# Designing a minibinder against ribosome-binding factor A

A binder at this site must cover a tryptophan and several leucines on a helix, then reach a neighbouring sheet, all among charged side chains that are costly to strip of water. The target is ribosome-binding factor A from Aquificae, and its partner is a 94-residue minibinder.

Target sequence: MSIRREKLTKLLKEEIAEILREAHDPRLAMAVITRLDLSKDGKHAKIYFTTIPEGVEKDVEKALNAAEGYIRSLLLRRLSLKFVPHLTFKFDVELKQLEKLWEKL

Starting binder: MSPTQLLVIRSLRVAADGTEYELRRQKRLAEKAAKNPKKTKIMREIAKALAEALELGKNEKWQKKAKKLKEKIKKNPKLSDEEYLKAVEDAVNQ

Predicted structure:
């Protein structure tokens, strides 16, 4: 089954966002997914997020990464995939830095 | 990499593959900057052009153009602010 990398990226972004919204841990529900980068071999996904409210990014990042295995197991079942990449969650510093660039320039 | 180059490259990345949340947020910031009298005229014009680029961001054909433009700008570290403006305006208006 060939799923194009672009389609897989979109599918993963949408389903991860749904999983987080449904999570019992409120720290997961605070996360808003902004970007997902798949590695070339498709074995790793870096998922960028911001938070609502702001200011809880470190706590949310820790909770997201601690939940990696749980999220992967749900992805595997919900999407009926042969394999799901390992997930790493990172606060989207690039997006925050872009906001600061708008203010400074 | 200059602050202006970084601004343009990151805004075009959002235009090329940003989520709906990113597109709306960054478009609002660009529009605010375009109307801010404390910014230079050239920065207001760049902000206006980037806001237009972000407005187009759901169009798949445009997303491919924005990605190509981003890569072209990334390879050209010596552009002036006026050249950044022209590059974005030309791409948006095609």
């Amino acid at each position: 089954m060939s799923i194009r990398r672009e389609k897989l990226t979109k599918l993963l972004k949408e389903e991860i966002a749904e999983i987080l919204r449904e999570a019992h841990d409120p720290r997961l529900a605070m996360a808003v997914i902004t970007r997902l980068d798949l590695s070339k071999d498709g074995k790793h996904a870096k998922i960028y997020f911001t938070t609502i409210p702001e200011g809880v990014e470190k706590d949310v990042e820790k909770a997201l990464n601690a939940a990696e295995g749980y999220i992967r197991s749900l992805l595997l079942r919900r999407l009926s995939l042969k394999f799901v990449p390992h997930l790493t969650f990172k606060f989207d510093v690039e997006l925050k830095q872009l906001e600061k660039l708008w203010e400074k320039l | 990499m200059s602050p202006t180059q970084l601004l343009v490259i990151r805004s075009l990345r959002v235009a090329a593959d940003g989520t709906e949340y990113e597109l709306r947020r960054q478009k609002r910031l660009a529009e605010k900057a375009a109307k801010n009298p404390k910014k230079t005229k050239i920065m207001r014009e760049i902000a206006k052009a980037l806001a237009e680029a972000l407005e187009l961001g759901k169009n798949e054909k445009w997303q491919k153009k924005a990605k190509k433009l981003k890569e072209k700008i990334k390879k050209n570290p010596k552009l002036s602010d006026e050249e950044y403006l022209k590059a974005v305006e030309d791409a948006v208006n095609q």

All structures and binding effects here come from computation, and none is measured. Each round tests one or two swaps on the incumbent, the best design so far. Binder residues go by position, while names such as W102 always belong to the target.

## The edge beside the target's sheet

Round 1 swaps T to S at position 19, a loop residue resting on T34. Is binding to the target worse or better?

Prediction: Neither; it is about unchanged, and the starting design stays. Serine only grazes I33, so threonine's methyl group appears to matter little.

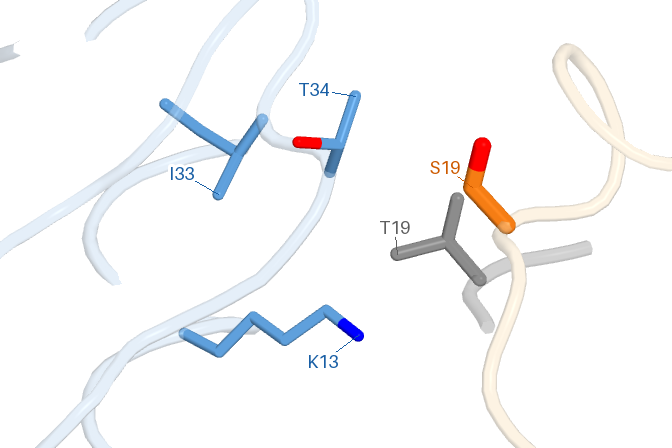
T to S at position 19 near K13, I33 and T34, with the old side chain gray, the new one orange and target residues blue. In every panel, a dashed line is a polar contact in that particular model; a bond that most other predictions lack is treated as absent in the text.

Round 2 swaps E to D at position 20, in helix 2, which has no lasting target contact. Does this make the binder bind better?

Prediction: No, binding stays about the same, and the swap is dropped. Aspartate finds no steady partner either. A salt bridge appears between position 67 and E6 without evident benefit.

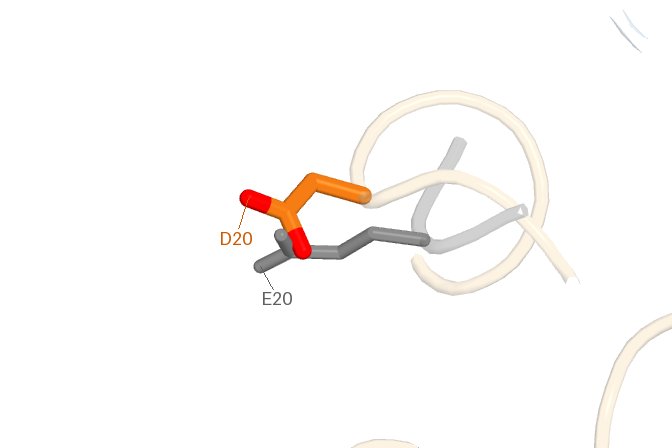
E to D at position 20, with no target residue near enough to draw.

## The face along the target's last helix

Round 3 swaps A to F at position 30, where helix 2 lies against W102. Does the variant weaken or strengthen the association?

Prediction: It weakens it, so alanine stays. Phenylalanine still meets W102, but although some contacts form elsewhere, positions 7, 10 and 22 lose L101, L98 and L95, respectively. The ring probably props the surfaces apart.

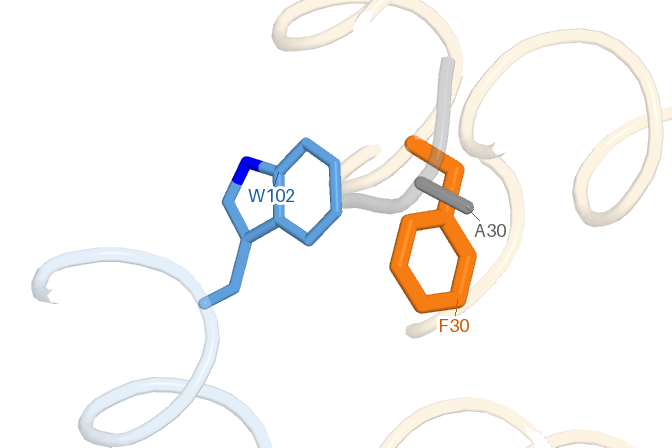
A to F at position 30, beside W102.

Round 4 swaps L to F at position 7 and R to H at position 13, both in helix 1. The leucine touches L101, W102 and L105, and the arginine lies against the similarly charged R35. Is binding worse or better?

Prediction: Far worse, and both swaps are discarded. The variant cannot be placed reliably on the target. Crowding at position 7 is plausible, but neither swap is tested alone.

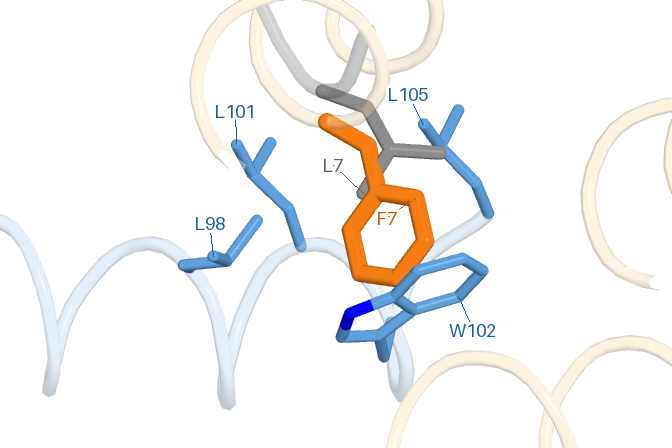
L to F at position 7 near L98, L101, W102 and L105, with the variant overlaid on the incumbent's pose.

Round 5 swaps K to M at position 39. This loop lysine touches L105 and hydrogen-bonds to the backbone of W102 and E103. Does the binder bind better?

Prediction: No, it binds worse, and lysine stays. No dependable arrangement emerges. Methionine has similar length but lacks the charged tip, suggesting that this spot prefers a polar group.

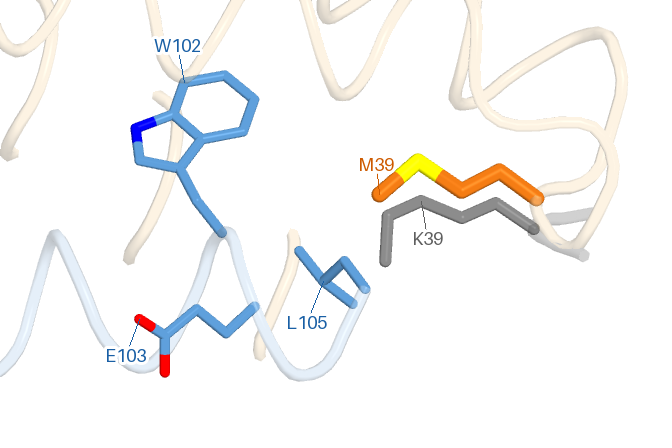
K to M at position 39, beside W102, E103 and L105.

Round 6 swaps L to I at position 6, which brushes L101 from helix 1, and A to E at position 30, against W102. Does this weaken or strengthen the association?

Prediction: It weakens it greatly, and neither swap is kept. The binding geometry is uncertain. Pressing a larger, charged group against tryptophan is a likely cost, though isoleucine may contribute.

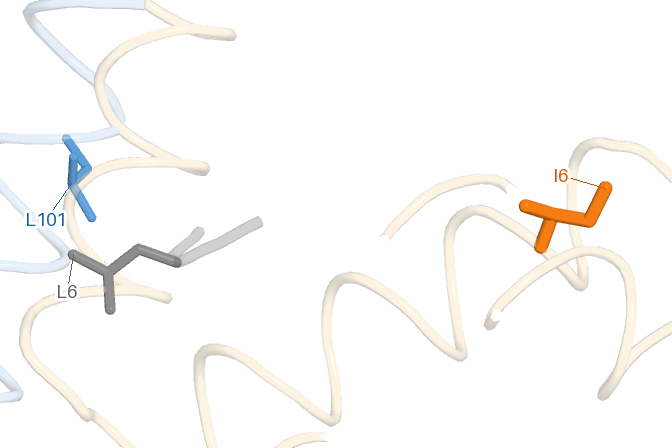
L to I at position 6 near L101, with the variant overlaid on the incumbent's pose.

Round 7 swaps P to Y at position 3, which meets L105 from helix 1, and A to V at position 30, against W102. Is binding worse or better?

Prediction: Far worse, so the incumbent stands. There is no trustworthy pose to inspect. Branched valine may fit poorly beside W102, but its effect cannot be separated from tyrosine's.

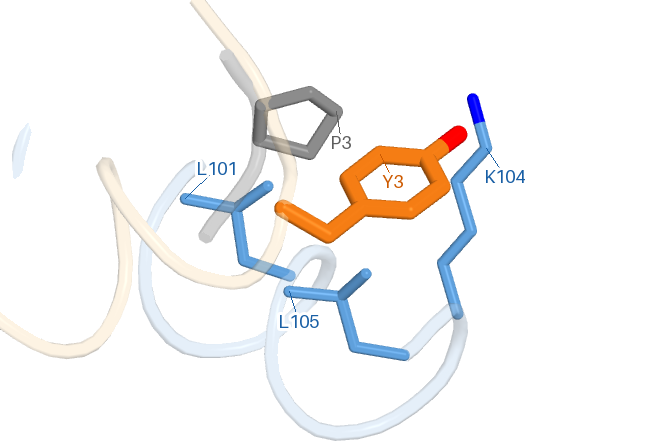
P to Y at position 3 near L101, K104 and L105, with the variant overlaid on the incumbent's pose.

Round 8 swaps L to F at position 29 and A to M at position 30. Both original helix 2 residues touch W102, and the leucine also meets E99. Does the pair improve binding?

Prediction: No, binding is much worse, and the pair is rejected. The new contacts are unresolved, but enlarging two neighbours may overfill the space around W102.

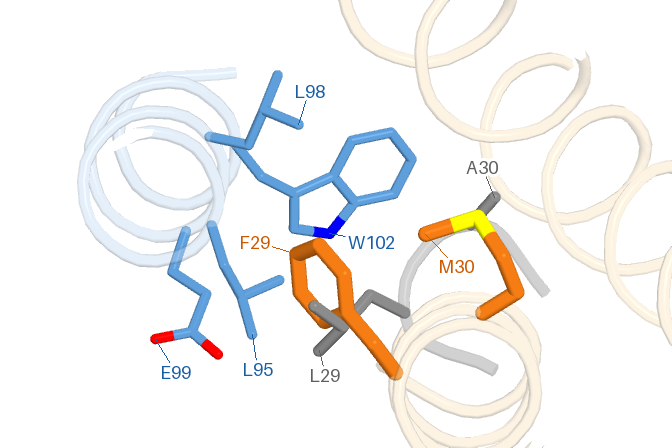
L to F at position 29 and A to M at position 30, near L95, L98, E99 and W102.

Round 9 swaps E to D at position 22 and K to L at position 39. The helix 2 glutamate contacts T34 and L95 near the acidic D92, while the lysine touches L105 and bonds to the backbone of W102 and E103. Does the association weaken or strengthen?

Prediction: It weakens sharply, and the starting design remains the incumbent. No reliable pose results. A greasy residue at position 39 may again be unsuitable, though aspartate could share the blame.

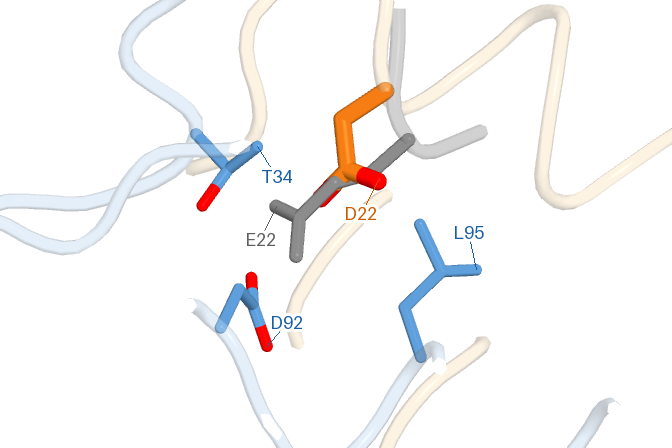
E to D at position 22, near T34, D92 and L95.

Round 10 swaps R to L at position 10. This helix 1 arginine lies against E94 and L98 and hydrogen-bonds to Q97. Is binding worse or better?

Prediction: Better, and the variant becomes the incumbent. Leucine nestles against the same three residues, and position 6 now meets Q97. Position 22 no longer sits close to D92, while helix 2 gives up some packing. A compact hydrophobic side chain probably covers L98 at less cost than a flexible, charged one.

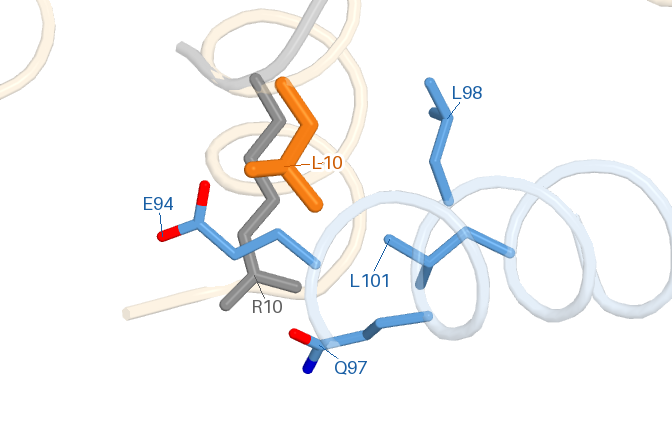
R to L at position 10, among E94, Q97, L98 and L101.

## The middle of the interface and its borders

Round 11 swaps S to T at position 11, which skims L98 and W102 from helix 1, and V to I at position 92, in helix 5, with no steady target contact. Does the binder bind better?

Prediction: No, binding stays about the same, and neither swap is retained. Position 19 picks up K13, but both new residues behave like the old ones, as might be expected of such conservative changes.

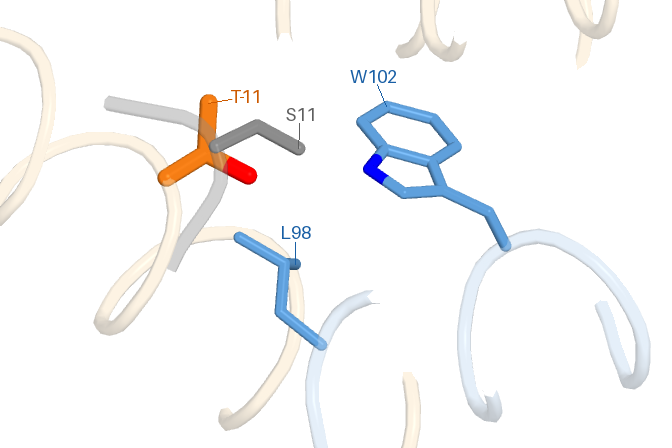
S to T at position 11, near L98 and W102.

Round 12 swaps E to A at position 22, which touches T34 and L95, and L to K at position 56, a helix 3 residue without a regular target partner. Does this weaken or strengthen the association?

Prediction: It strengthens it greatly, and both swaps enter the incumbent. Alanine keeps only T34, and the lysine makes no steady contact. Position 7 gains L98, and the aspartate at position 17 forms a salt bridge with R35. Removing a partly buried acid may let the surfaces settle together, although neither swap can be credited alone.

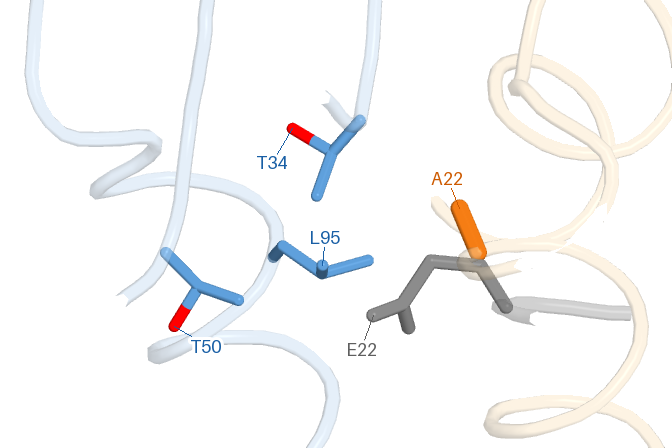
E to A at position 22, near T34, T50 and L95.

Round 13 swaps A to F at position 33, another helix 2 contact with W102. Is binding worse or better?

Prediction: Neither, so alanine stays. Phenylalanine reaches both W102 and L105, but position 43 loses L105, position 7 loses L98, and position 39 loses its hydrogen bond to the W102 backbone. Gains and losses seem to cancel.

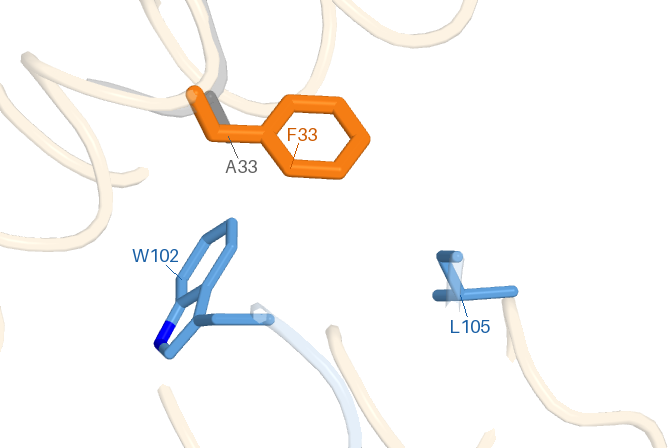
A to F at position 33, beside W102 and L105.

Round 14 swaps P to L at position 3 and K to Q at position 39. Both old residues touch L105, and the lysine also bonds to the W102 backbone. Does binding improve?

Prediction: No, it stays about level, and the incumbent is unchanged. Leucine meets L101, glutamine keeps L105 without the hydrogen bond, and position 36 bonds to the L105 backbone. Polar glutamine may suit this spot better than methionine or leucine, though the accompanying changes could be compensating.

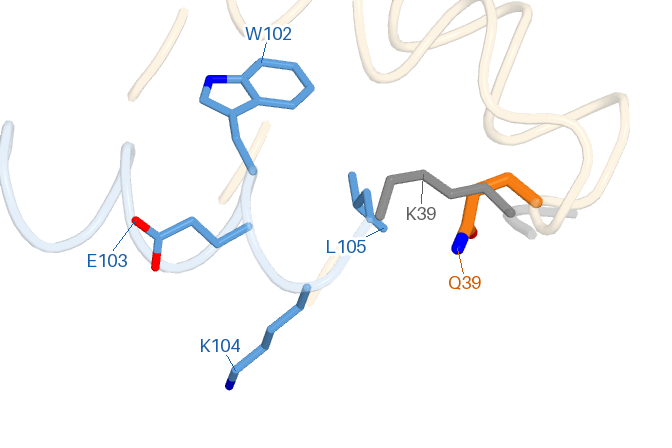
K to Q at position 39, near W102, E103, K104 and L105.

Round 15 swaps Y to L at position 21 and A to Y at position 30. The original tyrosine, in helix 2, spans V32, T34, T50 and I52, while the alanine faces W102. Does the association weaken or strengthen?

Prediction: It weakens greatly, and both swaps are dropped. Leucine retains only V32. The new tyrosine touches L98 and W102, but positions 26 and 29 lose their hold on W102. Reduced coverage of the sheet and crowding at position 30 could both contribute.

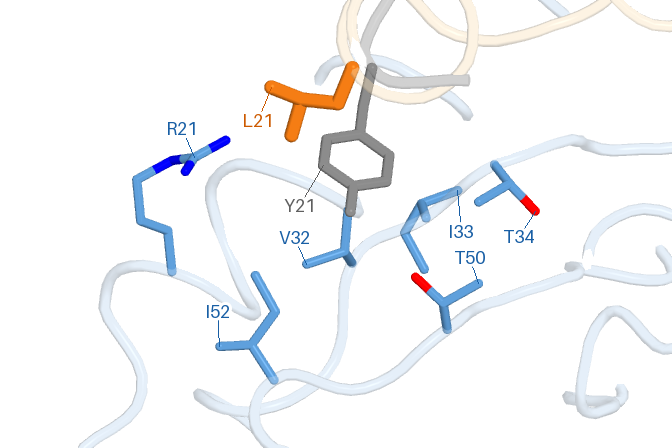
Y to L at position 21, near the target's V32, I33, T34, T50 and I52.

Round 16 swaps L to I at position 29, which rests on E99 and W102. Is binding worse or better?

Prediction: Neither, and leucine stays. Isoleucine keeps both partners, probably because its size is similar. Position 7 loses L98 and position 26 its hydrogen bond to W102, at no clear cost.

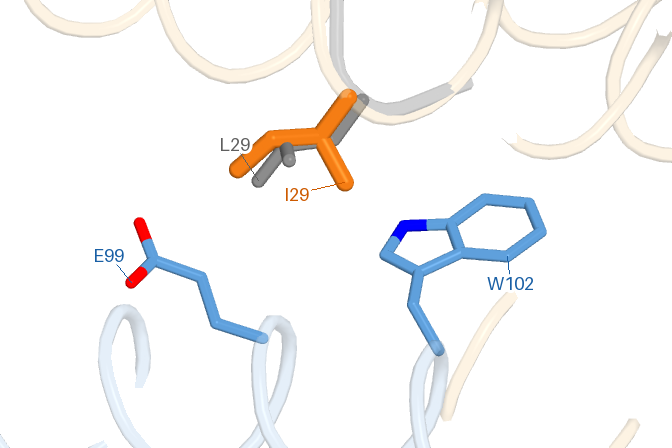
L to I at position 29, beside E99 and W102.

Round 17 swaps M to Q at position 43, where helix 3 meets L105. Does the binder bind better?

Prediction: No, binding is much the same, and methionine remains. Glutamine scarcely reaches L105, suggesting that this outlying contact contributes little.

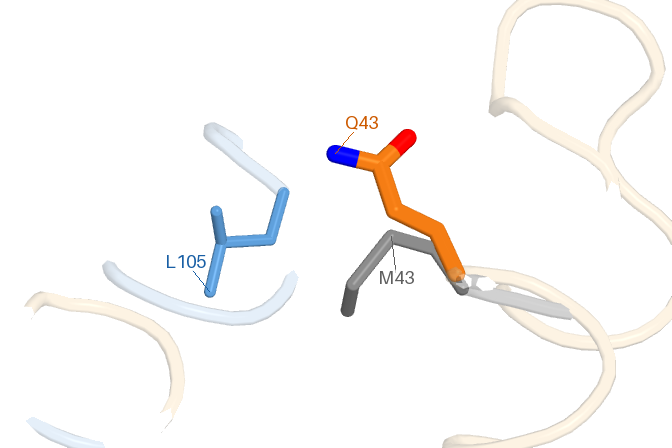
M to Q at position 43, near L105.

Round 18 swaps S to F at position 11 and R to E at position 13. The serine grazes L98 and W102, while the arginine lies against R35 and forms salt bridges with D92 and E94. Does the variant weaken or strengthen the association?

Prediction: It weakens it, and neither swap is kept. Phenylalanine presses against L98 and W102, and glutamate pairs with R35. However, glutamate also sits near the acidic E94, arginine's bridges vanish, and position 17 loses its bridge to R35. The charge reversal probably costs more than it gains, though the added ring may also matter.

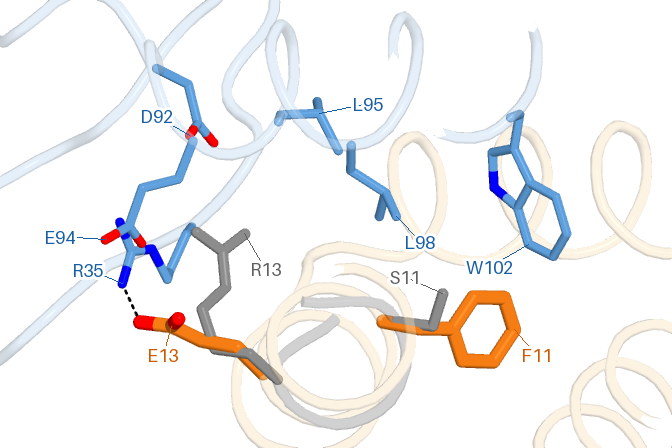
S to F at position 11 and R to E at position 13, near R35, D92, E94, L98 and W102.

## The interface as a whole

The best design comes from round 12 and is predicted to bind far better than the start. It carries R to L at position 10, E to A at position 22 and L to K at position 56.

Final binder: MSPTQLLVILSLRVAADGTEYALRRQKRLAEKAAKNPKKTKIMREIAKALAEALEKGKNEKWQKKAKKLKEKIKKNPKLSDEEYLKAVEDAVNQ

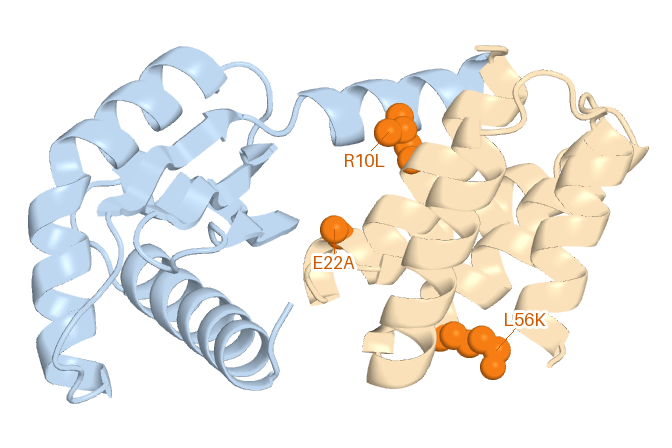
The final complex, with the target pale blue, the binder pale orange and side chains that differ from the start as orange spheres.

The predictions favor a close hydrophobic fit along the target's last helix: leucines at positions 7 and 10, leucine or isoleucine at 29, and alanine at 30 against W102. Every variant with a larger residue at 30 fares worse, though only phenylalanine is tested alone. Positions 33 and 43 are more forgiving.

Toward the sheet, they favor a broad aromatic ring at position 21, a small uncharged residue at 22, arginine at 13 facing D92 and E94, and aspartate at 17 facing R35. These preferences rest on paired swaps and modelled contacts, so they are less certain. The changes to avoid, on this evidence, are bulk at position 30, a greasy replacement for the polar residue at 39, and probably acids at 13 or 22, close to the target's own negative charges.